The target was a DUF7768 domain-containing protein, and the sequence used may represent just one domain of it. The binder, a nanobody (VHH), was modelled against a helical surface with a hydrophobic middle and charged edges.

Target sequence: MKKVFVCSPYRGNIEKNTKRAVFAARVICNCGYIPVVPHLYFTQFLNDEDQFERIRGIEYGIELMKECDQLWLLGPEISKGMEYELEIAKEIRIPVILYDEELRRLNPKTLVLDERVDDRFLSIIKGLNCE

Starting nanobody: QVQLVETGGGLVQAGGSLRLSCVASGGTSSIRSMGWFRQAPGKERDFVAGIVTRYGDTYYQDSVKGRFTISRDNAKNTVYLQMNSLKPEDTAVYYCKASPKFFSFGERDAGVWGRGTLVTVSS

The two are predicted to dock like this:
């Protein structure tokens, strides 16, 4: 059964970010796939406000990503924790699907012209195996 | 193979400052983080400070936060530890570590160690 890693922000507006991640997880389930959403899970027992517990959560998420078949990048905001995940995603060549703020799929071939993303987003995703 | 050389240790009075340097050589392209650990006599080797070399993000043990600053010069494959407001309890052998992981807080995490440099803080 296909496992899909959700790469999305947690910090900032935690309520909004959590709801968005939950919605993405439900869509993945409806596709017949297994959602892997680190910040919905690890924040239940690791304190994100504790520097070392946050780092441990990021490391655990990276280990889980290595066992996933696909990564959904919920952009256009990319947090520091996501940058670490995406660097590993580039290394392992995991297939990546890009999504905008409204969870609509972005087209990698026309991203340069897309007003929903900026130069920072384009720079960070450079080298990802985008579909 | 990565090799690490620490310099800058010595004897200093409480309240004083020291700057440690760690130069990495060899297969340095595999390094994702560098950091400092310390080992006081009879104690385990404990994390002090770390830096993610590509992004420059820094992390500190709580007892040194605000007093110590880790920094990097990627062109020279060098990391620095600026130690201010030194206390007698900072006395230890300071070890540089280079790791293929973004974060390496445990002595047993993957990585390569330097030989260490002694810092002694007198009261």
């Amino acid at each position: 059964m296909k496992k899909v890693f959700v790469c999305s922000p947690y910090r900032g507006n935690i309520e909004k970010n959590t709801k968005r991640a939950v919605f993405a997880a439900r869509v993945i389930c409806n596709c017949g796939y297994i959602p892997v959403v680190p910040h919905l899970y690890f924040t239940q027992f690791l304190n994100d406000e504790d520097q070392f517990e946050r780092i441990r959560g990021i490391e655990y998420g990276i280990e889980l990503m290595k066992e996933c078949d696909q990564l959904w990048l919920l952009g256009p905001e990319i947090s520091k924790g996501m940058e670490y995940e995406l660097e590993i995603a580039k290394e392992i060549r995991i297939p990546v699907i890009l999504y905008d703020e409204e969870l609509r799929r972005l087209n990698p071939k026309t991203l340069v012209l897309d007003e929903r993303v900026d130069d920072r987003f384009l720079s960070i995703i450079k080298g990802l195996n985008c579909e | 193979q990565v090799q690490l050389v620490e310099t800058g240790g010595g004897l200093v009075q409480a309240g004083g400052s020291l700057r440690l340097s760690c130069v990495a050589s060899g297969g340095t392209s595999s390094i994702r983080s560098m950091g400092w650990f310390r080992q006081a006599p009879g104690k385990e080797r404990d994390f002090v400070a770390g830096i993610v070399t590509r992004y420059g993000d820094t992390y500190y043990q709580d007892s040194v936060k605000g007093r110590f600053t880790i920094s990097r010069d990627n062109a020279k494959n060098t990391v620095y530890l600026q130690m201010n407001s030194l206390k007698p309890e900072d006395t230890a052998v300071y070890y540089c570590k280079a790791s293929p992981k973004f974060f390496s807080f445990g002595e047993r995490d993957a990585g390569v160690w330097g030989r260490g440099t002694l810092v002694t803080v007198s009261s």

Numbering runs sequentially along each chain, without an antibody scheme. The target's site included the nonpolar F52, I55, I58, I62, Y84 and I88, the acidic E59, E83, E87 and E91, and Q51 and K80. The nanobody met it with R32 from CDR1, V52, R54, Y55, D57 and Y59 from CDR2, F102, F103 and F105 from CDR3, and the framework's F47 and Y60.

All structures and binding effects here were computed, and only experiments could confirm them. Every mutation was in the nanobody, and each trial was built on and compared with the current lead, initially the starting design.

## Trial 1: F102L/F105Q

F102L/F105Q reduced predicted binding. F102 had packed against the target's I62, Y84, E87 and I88; leucine kept I62 and Y84 and added a backbone hydrogen bond to E59. At 105, glutamine still touched the target's F52 but lost I55, and the binder's D57 stopped packing on K80. Less hydrophobic coverage probably explained the drop, though either mutation could have been responsible.

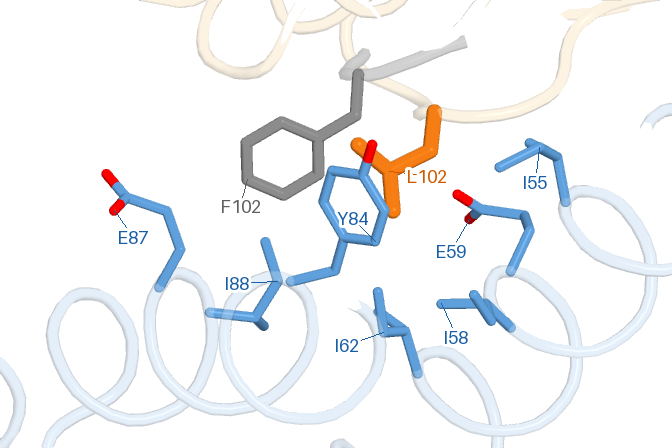
F102L (old side chain gray, new one orange) is shown with target residues in blue, including I62, Y84, E87 and I88. Here and below, any dashes link polar atoms that lie close in one sampled model; the text follows the consensus of the predictions, so the two can differ.

## Trial 2: V52T/Y55F

With V52T/Y55F, predicted binding was essentially unchanged. Threonine kept valine's packing on the target's Y84 and added a hydrogen bond to it. F55, lacking a hydroxyl, lost the hydrogen bond to E87 but extended its packing to K80 and E83. The binder's R32 also lost its salt bridge to E87. Gains and losses may have cancelled, and the starting design stayed the lead.

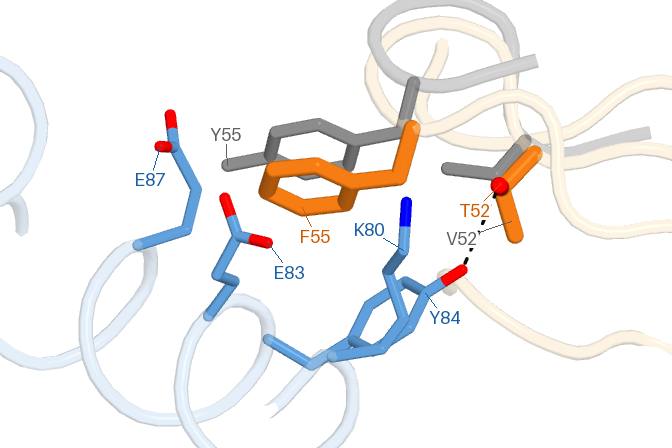
V52T and Y55F are shown with the target's K80, E83, Y84 and E87.

## Trial 3: D57W

D57W alone made a far poorer predicted binder. The aspartate had packed against the target's K80, formed a salt bridge with it and hydrogen-bonded to Y84. With tryptophan, the nanobody could not be placed reliably. A bulky, neutral ring presumably suited this spot much less than a compact carboxylate.

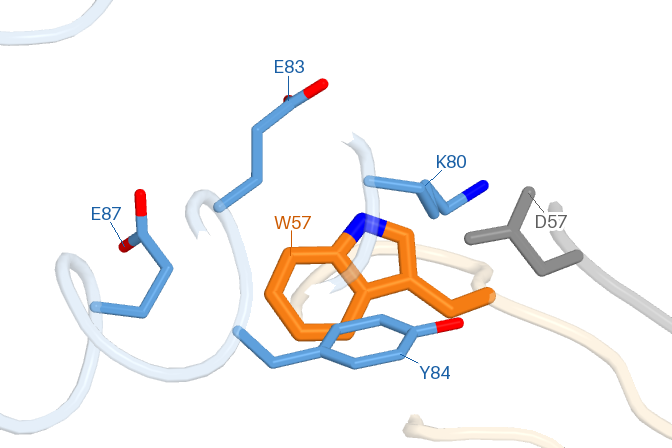
D57W is shown near the target's K80, E83, Y84 and E87.

## Trial 4: R32Y/F103R

Predicted binding fell sharply with R32Y/F103R. R32 had formed salt bridges with the target's E87 and E91, while F103 had rested on I55, E59 and Y84. No trustworthy complex emerged. Removing a charge beside the glutamates and adding one over mostly nonpolar surface were both plausible causes.

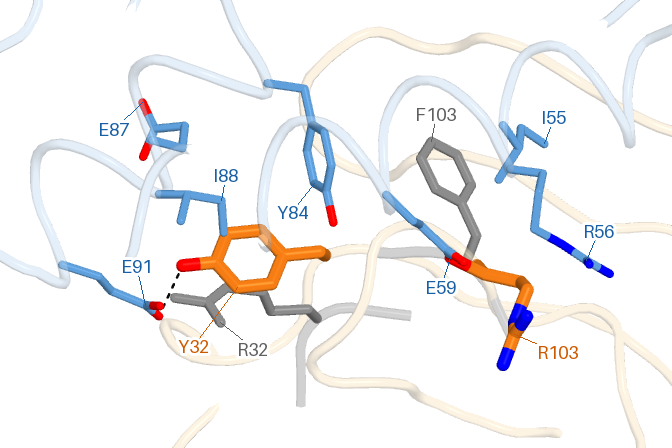
R32Y and F103R are shown with the target's I55, E59, Y84, E87 and E91.

## Trial 5: F103Y

F103Y left predicted binding about the same and was not kept. Tyrosine held on to the target's I55 but lost phenylalanine's packing on E59 and Y84. Meanwhile the binder's F102 picked up E59 and its R32 picked up I88, so neighbours may have compensated.

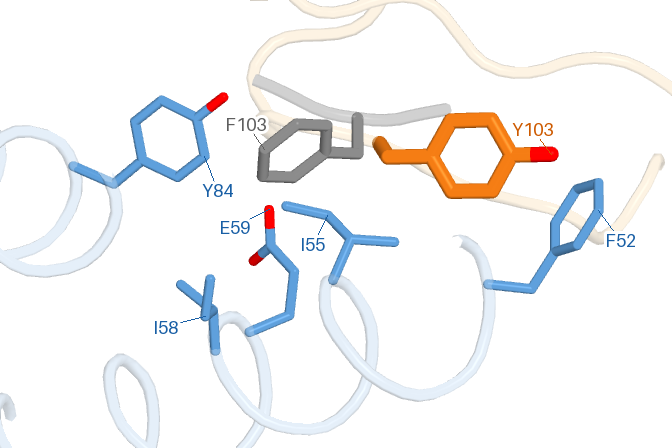
F103Y is shown with the target's F52, I55, I58, E59 and Y84.

## Trial 6: R32F/Y59L

R32F/Y59L greatly reduced predicted binding, and the binding mode became uncertain. Phenylalanine could not replace R32's salt bridges to the target's E87 and E91, and leucine lacked the flat ring that Y59 had laid against Q51 and I55. Their separate costs could not be told apart.

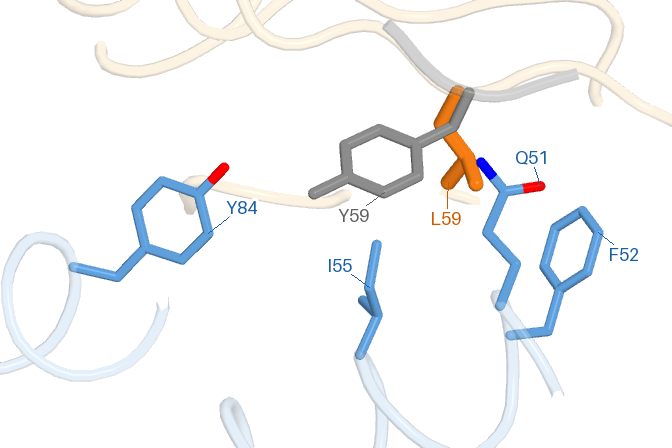
Y59L is shown with the target's Q51, F52, I55 and Y84.

## Trial 7: V52I/D57M

The V52I/D57M variant was a much poorer predicted binder, with no dependable pose. Isoleucine added bulk where valine had touched the target's Y84, and methionine removed the carboxylate that had engaged K80 and Y84. Trial 3 made D57M the likelier cause, although V52I was never tested alone.

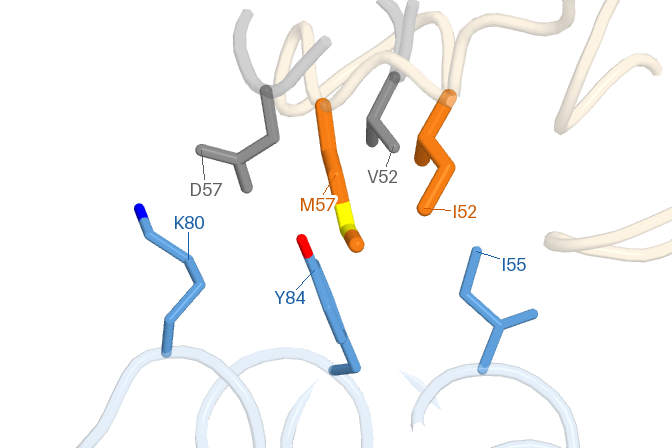
V52I and D57M are shown with the target's I55, K80 and Y84.

## Trial 8: Y59K/F102Y

Y59K/F102Y also cut predicted binding heavily. Lysine replaced the ring lying on the target's Q51 and I55, while tyrosine added a hydroxyl to the ring beside I62, Y84 and I88. Either change may have put too much polarity on nonpolar surface, but the model was too uncertain to show this.

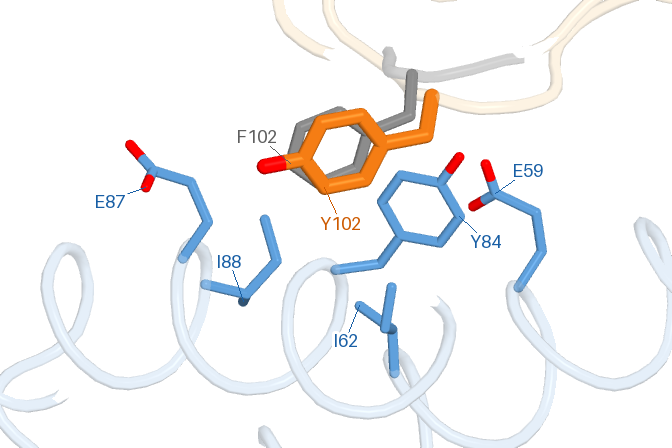
F102Y is shown with the target's E59, I62, Y84, E87 and I88.

## Trial 9: R32K/F105Y

R32K/F105Y improved predicted binding and became the current lead. K32 kept the salt bridge to the target's E91 but not the one to E87, and Y105 packed on F52 and I55 just as phenylalanine had. Charge and ring were both preserved, but these contacts did not explain the gain.

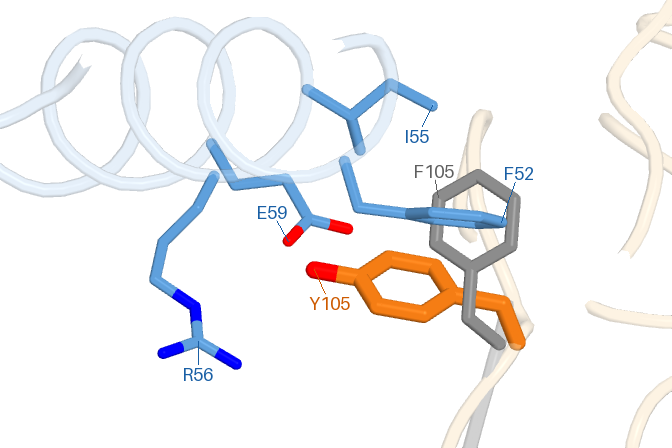
F105Y is shown with the target's F52, I55, R56 and E59.

## Trial 10: Y55L/F103I

Predicted binding was reduced by Y55L/F103I. In the current lead, Y55 packed on the target's E83 and Y84 and hydrogen-bonded to E87, and F103 covered I55, I58, E59 and Y84. The variant sat differently, with L55 on I58 and Y84, and I103 on F52 and I55. The binder's R54 took over the E91 salt bridge from K32, and its F47 left the target's F52. The larger rings may have helped hold the original orientation.

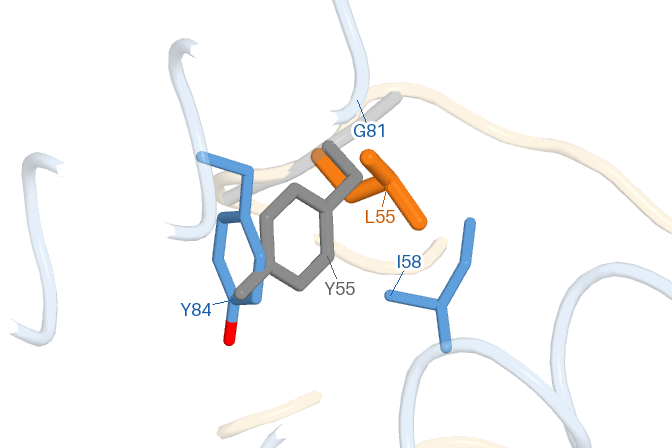
Y55L is shown with the target's I58, G81 and Y84, the old binder overlaid on the new pose.

## Trial 11: Y55G/Y59V

Y55G/Y59V gave a far poorer predicted binder. Glycine made no lasting contact, giving up Y55's hold on the target's E83, Y84 and E87. V59 kept Q51 and I55 and added F52. The visible loss was at 55, though valine's smaller surface may also have mattered.

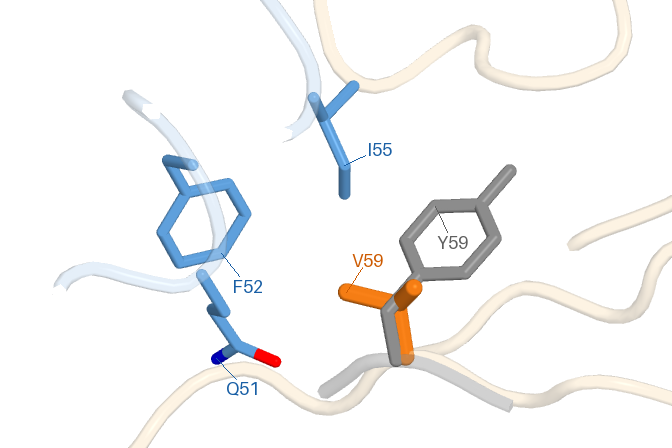
Y59V is shown with the target's Q51, F52 and I55.

## Trial 12: R54K/Y59R

With R54K/Y59R, predicted binding dropped steeply. K54 retained the salt bridge to the target's E87 and also packed against it, while R59 touched Q51 and I55 as tyrosine had. The binder's F102 lost I62. These modest changes hardly accounted for so large a drop, although a charge against I55 may have been costly.

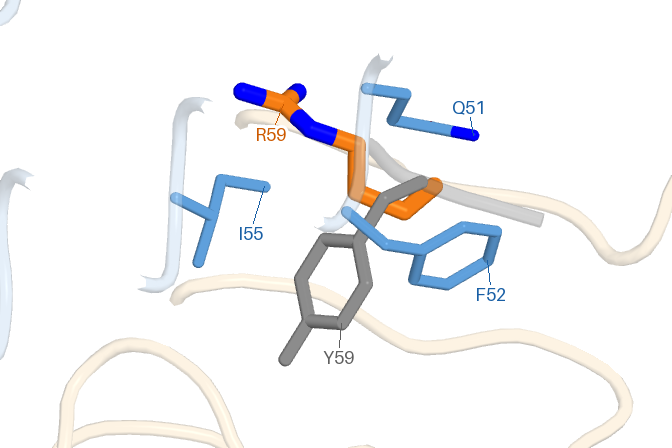
Y59R is shown with the target's Q51, F52 and I55.

## Trial 13: G106R

G106R produced a better predicted binder and was carried forward. Glycine had made no persistent contact, whereas arginine formed a salt bridge with the target's E59. The gain belonged to this mutation alone, probably because a long, positive side chain could reach the acid from a previously unused CDR3 position.

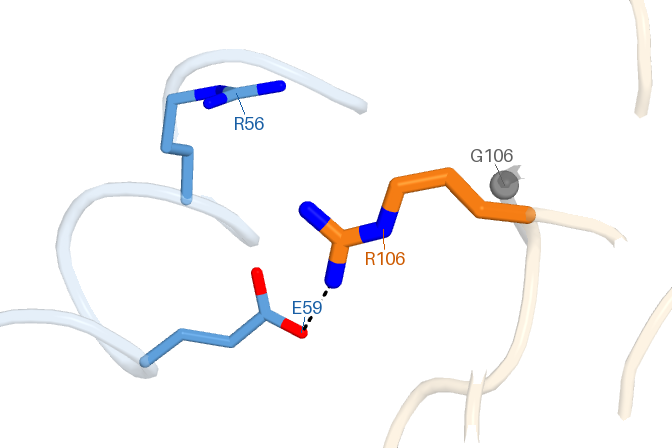
G106R is shown with the target's R56 and E59.

## Trial 14: D57I/Y59K

D57I/Y59K severely reduced predicted binding and left the pose unresolved. Isoleucine could not reproduce D57's polar bonds to the target's K80 and Y84, and lysine again replaced the ring on Q51 and I55. Both positions had featured in earlier large losses, so either could have contributed.

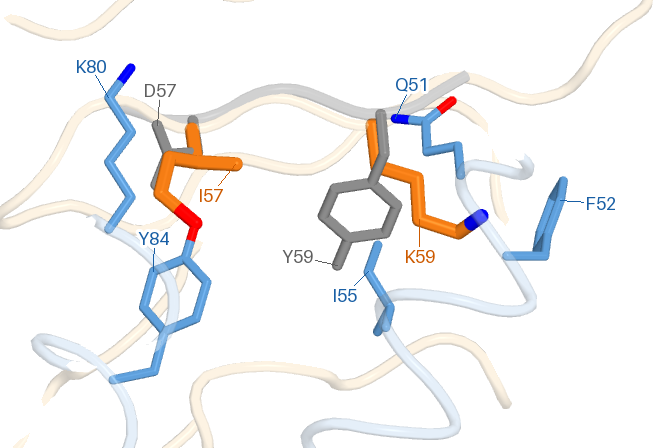
D57I and Y59K are shown with the target's Q51, F52, I55, K80 and Y84.

## Trial 15: R54K/Y55W

Predicted binding improved with R54K/Y55W, which became the current lead. R54 had by then only grazed the target's E87; K54 packed against it and formed a salt bridge, despite lying near the like-charged K90. W55 lost tyrosine's hydrogen bond to E87 but still hydrogen-bonded to E83, and its broader ring covered E87 as well as E83 and Y84. Neither mutation could be credited alone, but R54K's presence here suggested that Y59R had been the problem in trial 12.

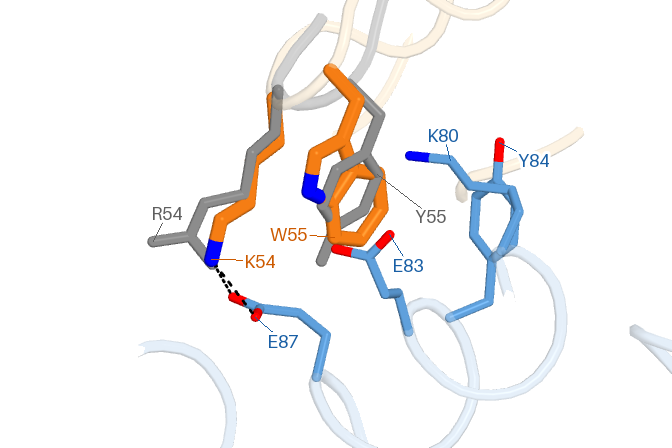
R54K and Y55W are shown with the target's K80, E83, Y84 and E87.

## Trial 16: K32R

Restoring arginine with K32R made no real difference to predicted binding, so lysine stayed. Both formed a salt bridge with the target's E91, suggesting that either positive side chain would serve. This also hinted that F105Y had driven the gain in trial 9, although the background had since changed.

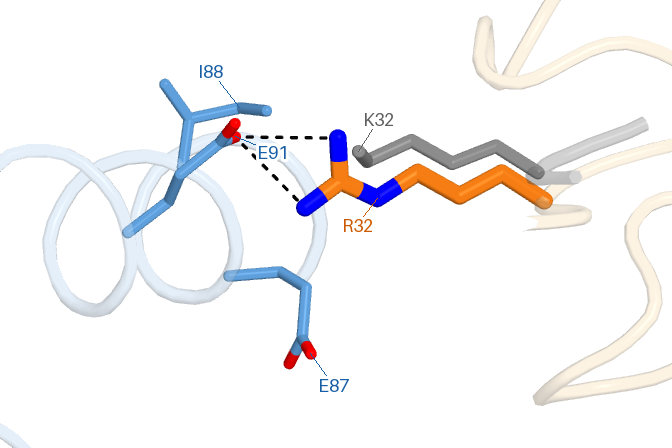
K32R is shown with the target's E87, I88 and E91.

## Trial 17: D57N/F103M

D57N/F103M was a much poorer predicted binder, without a credible pose. Asparagine kept aspartate's size but not the charge that paired with the target's K80. Methionine replaced the ring on I55, I58, E59 and Y84 with a flexible chain. The result fitted a need for negative charge at 57, but F103M could also have caused it.

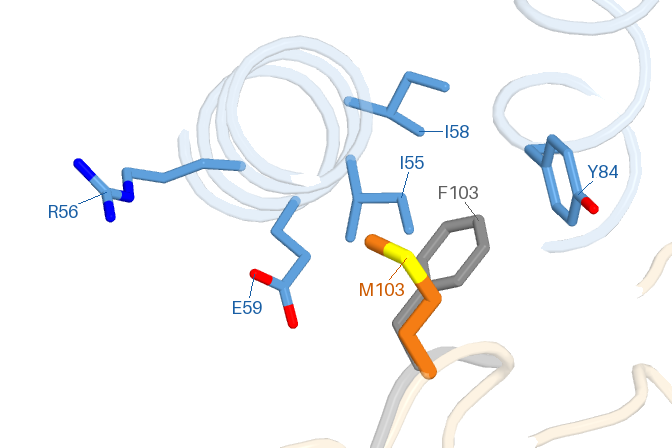
F103M is shown with the target's I55, I58, E59 and Y84, the variant overlaid on the earlier design's pose.

## The resulting design

The best design came from trial 15 and carried R32K/R54K/Y55W/F105Y/G106R. It was a far better predicted binder than the start, with a confidently modelled interface in which Y105 also hydrogen-bonded to the target's E59.

Final nanobody: QVQLVETGGGLVQAGGSLRLSCVASGGTSSIKSMGWFRQAPGKERDFVAGIVTKWGDTYYQDSVKGRFTISRDNAKNTVYLQMNSLKPEDTAVYYCKASPKFFSYRERDAGVWGRGTLVTVSS

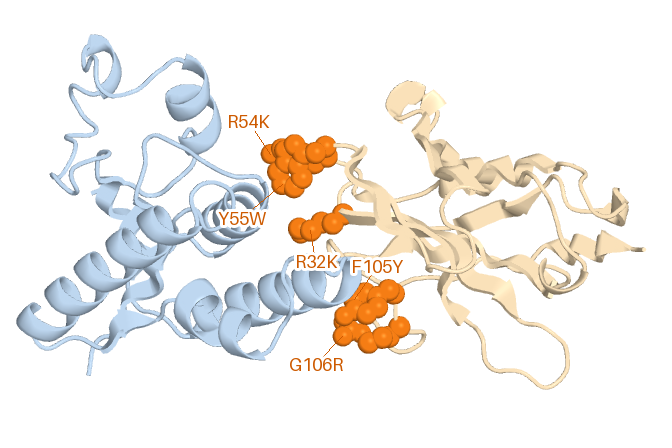
The final complex is shown with the target in pale blue, the binder in pale orange and the mutated side chains as orange spheres.

## What the predictions favored

Across the middle of the site, the predictions favored aromatic side chains: the binder's F102 on Y84 and I88, F103 on I55, I58 and Y84, Y105 on F52 and I55, Y59 on Q51 and I55, and W55 on E83, Y84 and E87. The binder's F47, V52 and Y60 supported these at the target's F52, Y84 and Q51.

Around the edge, they favored complementary charges: lysine or arginine at 32 for the target's E91, K54 for E87, R106 for E59, and D57 for K80, with a hydrogen bond to Y84.

The clearest thing to avoid was replacing D57, since every variant that did so lost heavily in predicted binding. Variants that replaced Y59, removed the positive charge at 32 or put non-aromatic residues at 55, 102, 103 or 105 also fared worse. Those changes always came in pairs, so the evidence against each individually was weaker.